The site on this target is marked out by a phenylalanine that sits in a loop just after a helix, with a second phenylalanine four residues before it in the helix itself. Around this greasy pair lie acidic side chains and several tyrosines, so a binder meets oily and charged ground side by side. The target is tRNA1(Val) (adenine(37)-N6)-methyltransferase from Bacillota, possibly a single domain of it.

Target sequence: MTNPILKDGERIDQLFSTDVKIIQNKEVFSYSIDSVLLSRFPKIPKKGLIVDLCSGNGAVGLFASTRTEAPITLVELQERLADMAQRSVTLNQLEDQVTVVNDDLKNLLDHTPRSQVDLILCNPPYFKATETSKKNLSEHYLLARHEITTNLEEICQVARHALKSNGRIAMVHRPDRFLDIIDTMRQYNLAPKRIQFIYPKMGREANMLLIEAIKDGSTDGLKILPPLFVHKKNGDYTDEIFEIYFGKKAESES

The binder is a nanobody, and the starting design is the first working design.

Starting nanobody sequence: QVQLVESGGGVVQTGDSLMLSCTVSGHIPSSSVTGWFRQTPRKQREFVAAISRSGGLTIYGNSVKGRFTVSRDNAKNMVYLRMNSLKPEDTAVYFCAVLTWPLGEDGTYYPSEYWGQGTQVTVSS

Computed backbone of the complex, before any changes:
């Protein structure tokens, strides 16, 4: 068993529903609930080729690895995050299944064969307005939106080239980017098929969006899935979140 | 900032009952799950039981279901694990943990975990 050396500020975390261990750093990168939700949202093919774009410390792909024999390629631009992901692969003894690539996602075809990928998972970076630019909020918002749109185009372009026909891309993103995501996916012949909105609790606006699209799919047949609520009114996590976190149904007691 | 202290461990006989306590102090985010875990020297950490903040939802690991009960007293900031019908294979260090995914200022949920130091339970044959 290889015992990886943790770097300053790192810890090993484990989702309770799985034996997979993830190296995290609170000040550099930690996975979020959206990574867990994305890893479970699409049907994971048992065999074939899977790619995790913008993989960060590898959480999405590593959580998916427990449900498949398929090789998984993690693609991450930032060397420090790719290093964390690689050490997590080693920690779980997954070197034979999971490959970490430290490269720009635009270069995906240098690492995977054209038109042969069955599933792409992507948790792209989110953007927010900074407190220091409140004076010009309108201009800051437009710049942030342009950066998000350009990133979506790059993701969808690479997905179109790498996915086989009827291959799938699944993405988690902010709901206020919904129309941009739909427009960009359709521009690249990625037909949206399943959409799920995630809400903090009943009565609040959605704060996360899961979407799955099929390369060369028909333009009809879109399903908007039942909403997922993170919390009950009393503050507890909902049964669905409990099951995702622990891997089994919670028991309600009186 | 959250601190957890387990107590109630000890040496007992096969078939005995034992109750572990976890005192939770500090400021706990509005949502949390409190769980019990155990670890033996030659095995990875095993999930034992978890309870929601309100106490209305519980989950048990397969090896302890039917024998162990998790409960809480929010007025005292205490979480309990009652262990009945103890077996030698229940011998382990038992840890209490508070787990939460608070909503951050950037609009996303990040995991935070707070762990106790553990308490030893030894079940003699």

Residues are numbered sequentially along each chain as shown, not by an antibody scheme. The phenylalanine pair is Phe246 and Phe242 of the target. In the starting model, the binder's Val33, Phe47, Ala50 and Ile59 rest against Phe246, while its Ser52 and Ser54 hydrogen-bond to the target's Asp236. Structures and binding changes alike are computed, the latter from a structure prediction model's own rating of each interface, and nothing here is measured.

The first mutant combines three swaps: Ser54 to Ile and Leu57 to Arg in CDR2, and Tyr109 to Val in CDR3. Binding to the target is examined for this variant, and the predicted result is a clear loss relative to the working design. Before the change, Ser54 hydrogen-bonds to target Asp236 through both its backbone and its side chain, Leu57 packs against Phe242, Ala250 and Ser252, and Tyr109 pairs backbone to backbone with Ile33 while covering Ile33 and Met208. The model does not place the three new side chains with confidence, so their contacts cannot be read. One likely factor is that isoleucine has no polar side-chain group with which to replace serine's bond to Asp236, but the three swaps cannot be separated. None is kept.

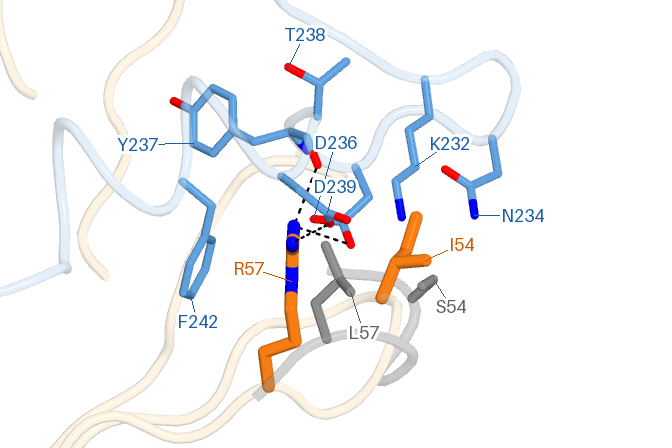
Close-up of Ser54 to Ile and Leu57 to Arg, with the old side chains in gray, the new ones in orange and target residues including Asp236, Asp239 and Phe242 in blue. Dashes in these pictures mark polar contacts in a single prediction; the text goes by what most predictions agree on, which may be fewer bonds.

The next mutant carries Arg53 to Pro and Leu57 to Phe, both in CDR2. The variant is predicted to lose affinity for the target, again by a clear margin. In the working design Arg53 makes a backbone hydrogen bond to target Asp236, and Leu57 lies on Phe242, Ala250 and Ser252. Neither replacement is placed confidently. Proline gives up a positive charge close to an acidic residue, which may contribute, whereas phenylalanine at 57 at least stays oily. The pair is tested together, so the blame stays shared, and the working design is unchanged.

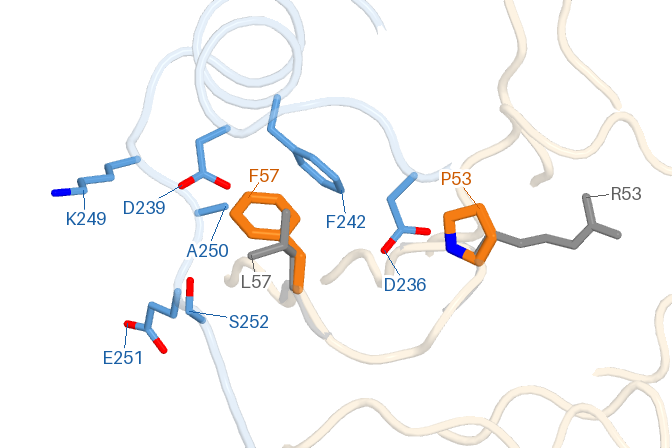
Close-up of Arg53 to Pro and Leu57 to Phe, laid onto the earlier design's pose, with target residues Asp236, Phe242, Ala250 and Glu251.

A single swap follows in CDR3, Glu113 to Gln. In terms of binding the target, it presumably makes the binder superior to the working design, by a clear step. Glu113 sits near the target's Asp13, so two negative charges face each other. Glutamine is almost the same size but neutral, and it rests lightly against Asp13 and Gln14. Relief of the charge repulsion is the probable reason. Gln113 is carried forward.

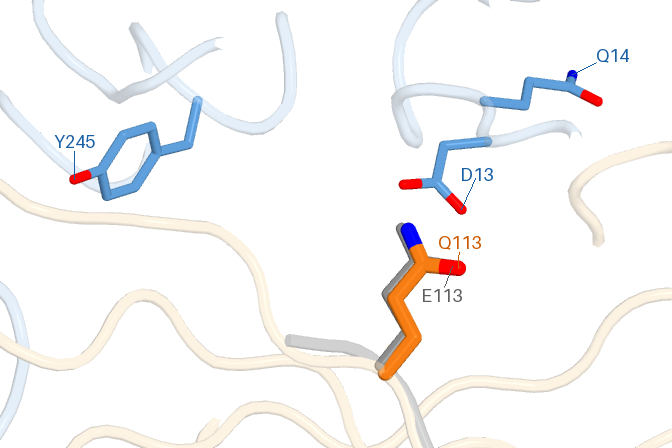
Close-up of Glu113 to Gln, with target residues Asp13, Gln14 and Tyr245.

Two neighbours in CDR3 change together in the next mutant: Leu99 to Phe and Thr100 to Ala. Examined for binding, this variant shows a clear predicted gain over the working design. Leu99 packs on target Phe16, and Phe99 covers Phe16 and also reaches Tyr245. Position 100 makes only slight contact with Tyr237 before and after. Elsewhere, the binder's Ser52 now packs on Phe242 and its Ile59 on Ala250. The larger aromatic ring at 99 plausibly suits this aromatic patch, although Ala100 arrives with it and the credit is not isolated. Both swaps are carried forward.

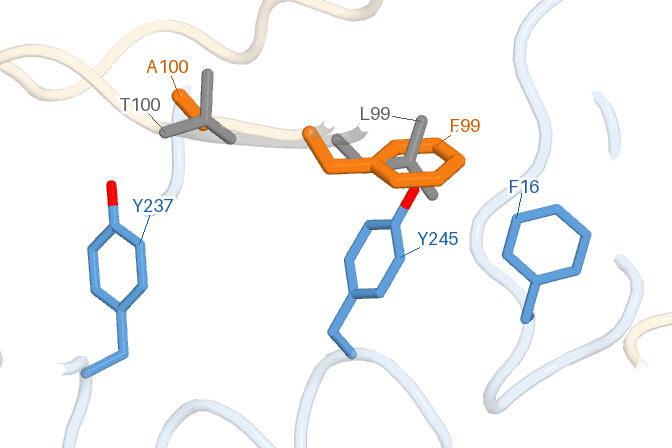
Close-up of Leu99 to Phe and Thr100 to Ala, with target residues Phe16, Tyr237 and Tyr245.

Thr108 to Arg, also in CDR3, is tested alone. The variant is predicted to gain affinity for the target, and the gain is clear. Thr108 merely packs on the target's Ser32. Arg108 keeps that contact, adds packing on Tyr126, forms a salt bridge with Asp34, and hydrogen-bonds to Asn123 and to the backbone of Pro124. Asn123 to Tyr126 spell out the Asn-Pro-Pro-Tyr motif typical of the catalytic site in N6-adenine methyltransferases. Nearby, the binder's Tyr109 gains a hydrogen bond to Asn207, while Ile59 lets go of Ala250. A long, positively charged side chain near an acidic residue is the likely source of the improvement. Arg108 joins the working design.

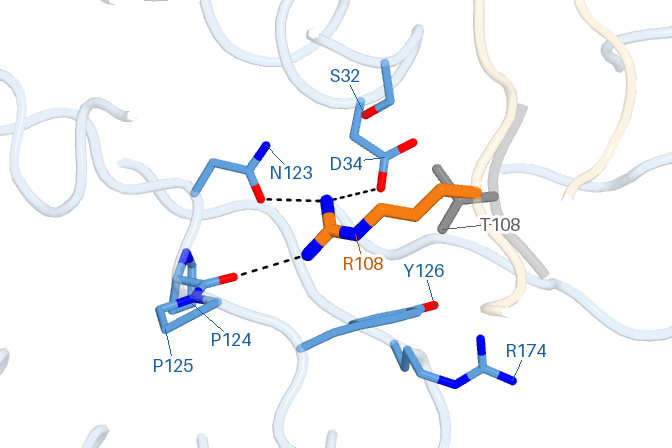
Close-up of Thr108 to Arg, with target residues Ser32, Asp34, Asn123, Pro124 and Tyr126.

The following mutant places Ser32 to Gln in CDR1 alongside Ile51 to Phe and Gly55 to Ser in CDR2. In terms of binding the target, the set presumably makes the binder far inferior to the working design. The original residues do little directly: Ser32 lightly meets Tyr237, Ile51 meets Phe242 and Gly55 meets Glu253. The new side chains are not placed with confidence. All three are larger than those they replace, so crowding is a possible cause, but the lost contacts are too slight to explain so large a drop. The set is dropped.

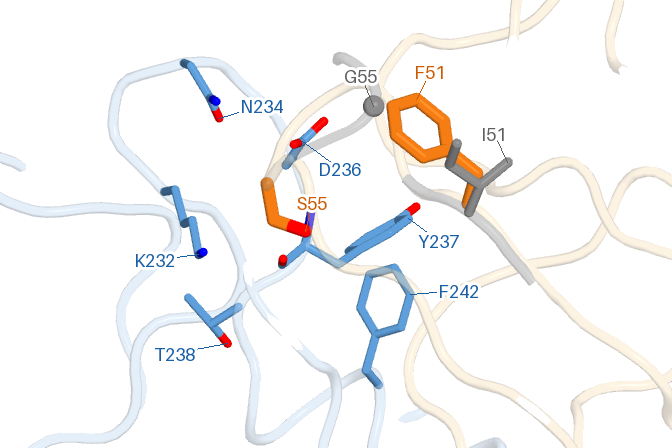
Close-up of Ile51 to Phe and Gly55 to Ser, laid onto the earlier design's pose, with target residues Asp236, Tyr237 and Phe242.

Another triple mutant has Ile51 to Leu and Thr58 to Asp in CDR2, and Pro111 to Gln in CDR3. Binding is examined for this variant too, and the predicted result is a clear gain over the working design. Leu51 keeps the same light touch on Phe242. Thr58 loses its backbone pairing with the target's Glu251, and Asp58 has no steady contact in its place. Pro111 packs on Tyr31, while Gln111 spreads lighter contacts over Arg11, Asp13, Tyr31 and Tyr245.

Changes also appear in the framework, where the binder's Phe37 now packs on Phe246, and Arg45 packs on Phe16 and makes a backbone hydrogen bond to Gln14. Against this, Ser31 loses its bond to His231, Arg53 its backbone bond to Asp236, and Leu57 its packing on Ala250. A polar glutamine may suit the charged surroundings of position 111, yet no single swap can claim the gain. All three are carried forward.

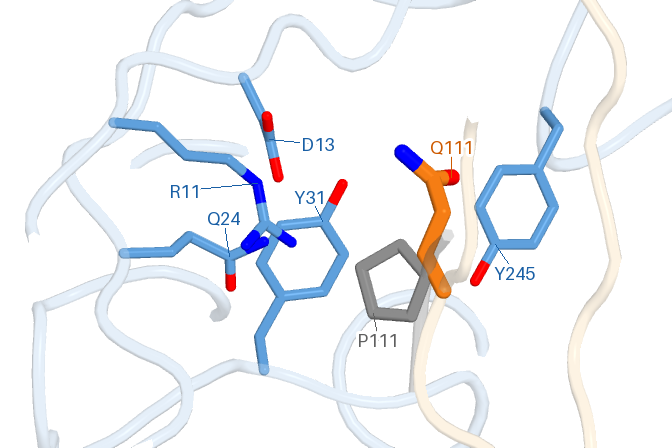
Close-up of Pro111 to Gln, with target residues Arg11, Asp13, Gln24, Tyr31 and Tyr245.

Three positions now return to earlier residues: Leu51 to Ile, Phe99 to Leu and Gln111 to Pro. The variant is predicted to lose a great deal of affinity for the target. The direct contacts change little. Ile51 still brushes Phe242, Leu99 still packs on Phe246, where Phe99 lies in the current model, and Pro111 stays in light contact with Arg11, Asp13 and Tyr31. The visible losses are in the framework, where Phe37 leaves Phe246 and Arg45 gives up both Phe16 and Gln14, while Ser31 regains His231. Leucine's smaller, non-aromatic side chain may support this region less well, but the swaps are not separated. The working design stands.

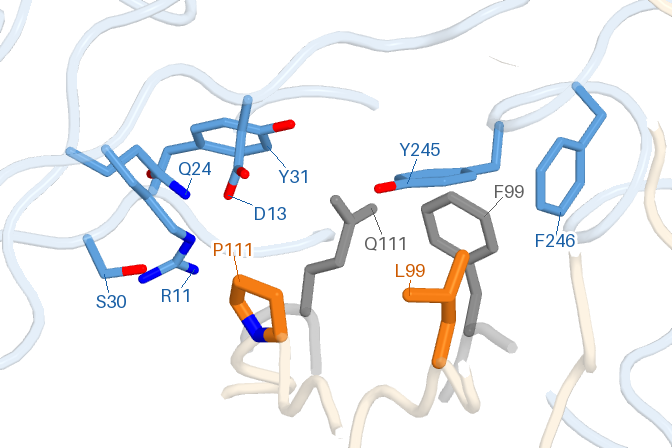
Close-up of Phe99 to Leu and Gln111 to Pro, with target residues Arg11, Asp13, Tyr31, Tyr245 and Phe246.

The next mutant joins Leu51 to Ile and Ser52 to Tyr in CDR2 with Leu103 to Phe in CDR3. In terms of binding the target, the trio presumably makes the binder clearly inferior to the working design. Ser52 hydrogen-bonds to Asp236 and packs on Asp236 and Phe242. Tyr52 still packs on Asp236 but bonds instead to the backbone of Tyr237, and it leaves Phe242. Ile51 loses its light contact with Phe242, while Phe103 packs more firmly on Asn207.

Around them, the binder's Ala50 shifts from Phe246 to Phe242, Val33 loses Tyr237 and Leu57 loses Asp239. Lys65 gains a salt bridge with Glu251, but Asp58 now lies near the like-charged Glu253. Tyrosine's bulk in place of small Ser52 may drive some of this, though the trio leaves that open. No swap is retained.

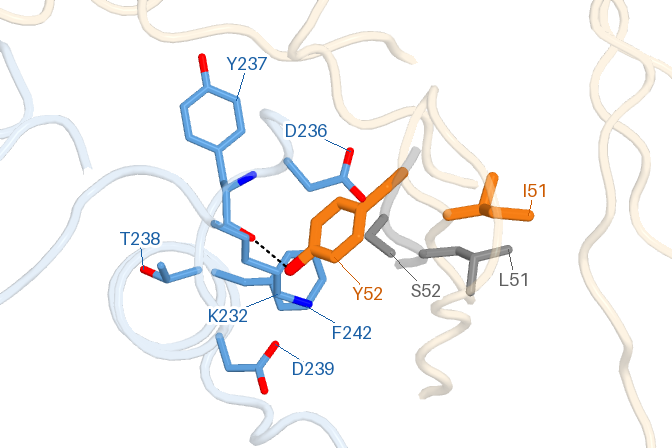
Close-up of Leu51 to Ile and Ser52 to Tyr, with target residues Asp236, Tyr237, Asp239 and Phe242.

Arg108 to Thr is then tested alone. Examined for binding, it gives a clear predicted loss relative to the working design. The salt bridge with Asp34, the hydrogen bonds to Asn123 and the Pro124 backbone, and the packing on Tyr126 all vanish. Thr108 is left with light contact to Ser32 and Phe127. Threonine is short and uncharged, which probably accounts for the loss. Arg108 stays.

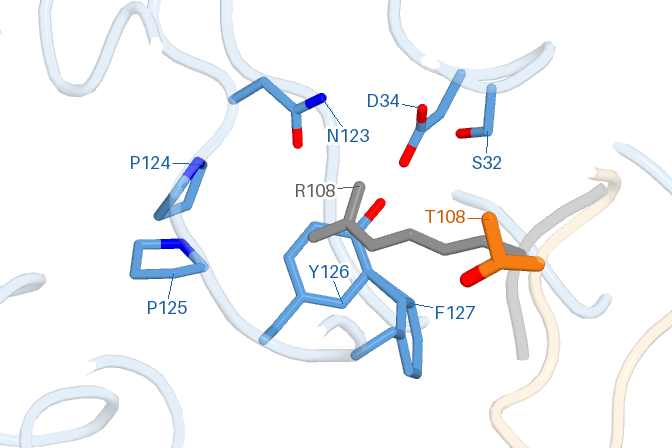
Close-up of Arg108 to Thr, with target residues Ser32, Asp34, Asn123, Pro124, Tyr126 and Phe127.

Trp101 to Phe, in the middle of CDR3, is another single swap. The variant is predicted to lose affinity for the target by a large margin. Trp101 packs on Ile33, Tyr237, Ile241, Tyr245 and Phe246, hydrogen-bonds to Tyr245, and makes a backbone bond to Tyr237. Phe101 keeps the backbone bond and the packing on Tyr237 and Tyr245, but loses the rest. Phenylalanine is aromatic yet smaller, and it lacks a polar group for the bond to Tyr245, a likely reason for the drop. Trp101 remains.

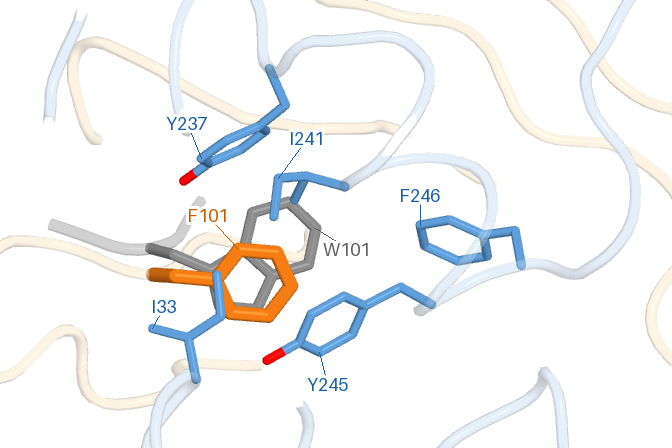
Close-up of Trp101 to Phe, with target residues Ile33, Tyr237, Ile241, Tyr245 and Phe246.

Leu51 to Thr changes one CDR2 residue. In terms of binding the target, it presumably makes the binder far inferior to the working design. The local contact, a light touch on Phe242, looks the same before and after, so it does not explain the result. Elsewhere, Arg45 loses Phe16 and Gln14, and Ser52 loses its hydrogen bond to Asp236. Threonine's greater polarity may suit this spot poorly. Leu51 is kept.

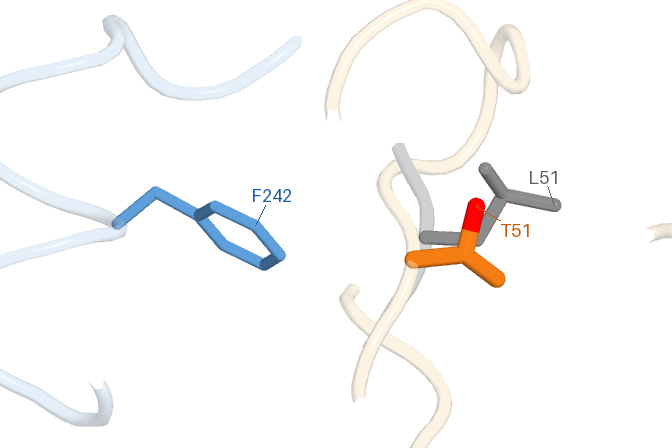
Close-up of Leu51 to Thr, with target residue Phe242.

Tyr109 to Val now appears by itself. Binding is examined, and the predicted result is a large loss relative to the working design. Tyr109 pairs through its backbone with Ile33, packs on Ile33, Met208 and Val230, and hydrogen-bonds to Asn207. Val109 retains the pairing and the packing on Ile33 only. Valine is smaller and has no polar side-chain group, which fits the loss of the other contacts. Tyr109 stays.

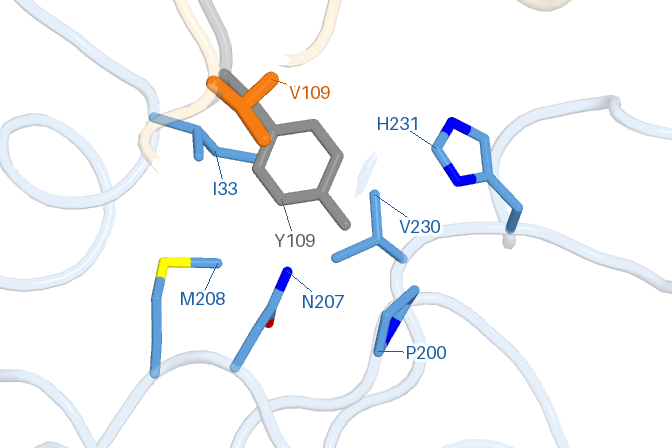
Close-up of Tyr109 to Val, with target residues Ile33, Asn207, Met208 and Val230.

A double mutant combines Ala50 to Gly in CDR2 with Gly107 to Tyr in CDR3. The variant is predicted to lose affinity for the target, again heavily. Ala50 packs on Phe246, and Gly107 lightly meets Arg174. Neither new residue is placed confidently. Glycine has no side chain to offer Phe246, which may matter, but the effect of the bulky Tyr107 cannot be told apart from it. Both swaps are dropped.

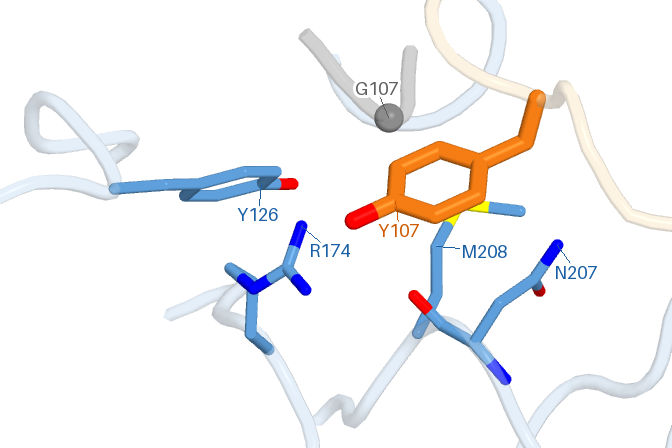
Close-up of Gly107 to Tyr, laid onto the earlier design's pose, with target residues Tyr126, Arg174, Asn207 and Met208.

Phe99 to Ser is tested alone. In terms of binding the target, it presumably makes the binder far inferior to the working design. Phe99 packs on Phe246, whereas Ser99 only grazes Phe16. Gln111 gains packing and hydrogen bonds with Tyr31, but Phe37 loses Phe246 and Arg45 loses Phe16 and Gln14. A small polar residue is probably a poor substitute for an aromatic one here. Phe99 is retained.

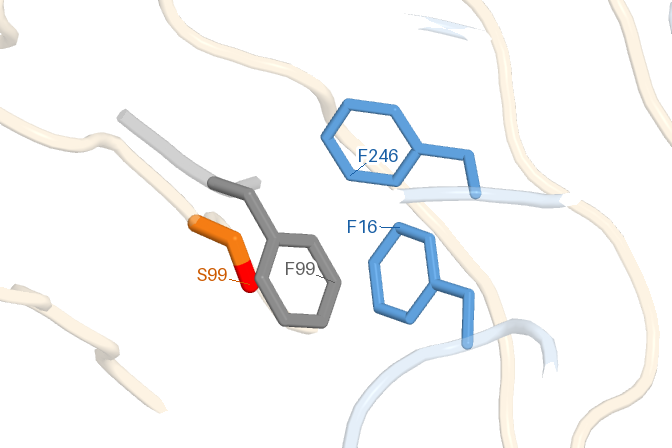
Close-up of Phe99 to Ser, with target residues Phe16 and Phe246.

The best design overall is therefore the one that adds Leu51, Asp58 and Gln111 to Phe99, Ala100, Arg108 and Gln113. It is predicted to bind far better than the starting design, and its modelled interface is confident.

Final nanobody sequence: QVQLVESGGGVVQTGDSLMLSCTVSGHIPSSSVTGWFRQTPRKQREFVAALSRSGGLDIYGNSVKGRFTVSRDNAKNMVYLRMNSLKPEDTAVYFCAVFAWPLGEDGRYYQSQYWGQGTQVTVSS

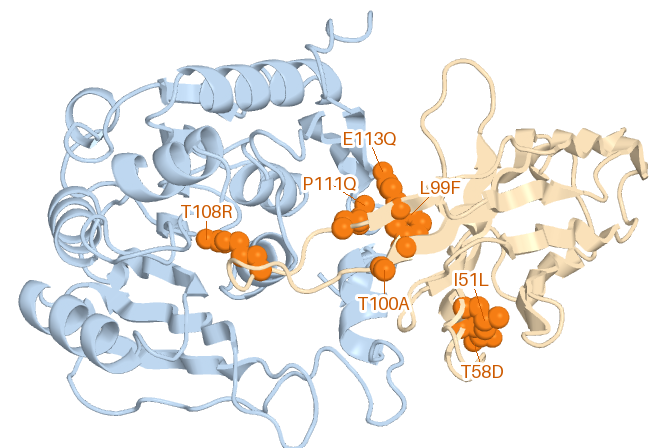
The whole final complex, with the target in pale blue, the binder in pale orange and the side chains that differ from the start as orange spheres.

For this target, the predictions favor a binder built around CDR3. Position 101 wants tryptophan, since even phenylalanine is predicted to cost much of the binding. Position 109 wants tyrosine, which combines packing with a polar reach to Asn207. Position 108 wants a long, positive arginine near Asp34, and its benefit is supported by swaps in both directions. Position 99 favors a large aromatic side chain beside Phe16, Tyr245 and Phe246; serine is clearly disfavored, while the evidence against leucine comes only from combined swaps. Near Asp13, position 113 is better neutral than negative.

In CDR2, position 51 favors an oily leucine over threonine, although its contacts do not show why, and its ranking against isoleucine is unresolved. Small serines at 52 and 54 serve Asp236 well in the model, and Ala50 and Leu57 offer modest oily cover to the phenylalanine pair, but their replacements were tested only in combination. The same doubt covers Ala100, Asp58 and Gln111. What to avoid, on these predictions, is negative charge facing Asp13, trimming the large CDR3 aromatics, and shortening the arginine that reaches Asp34.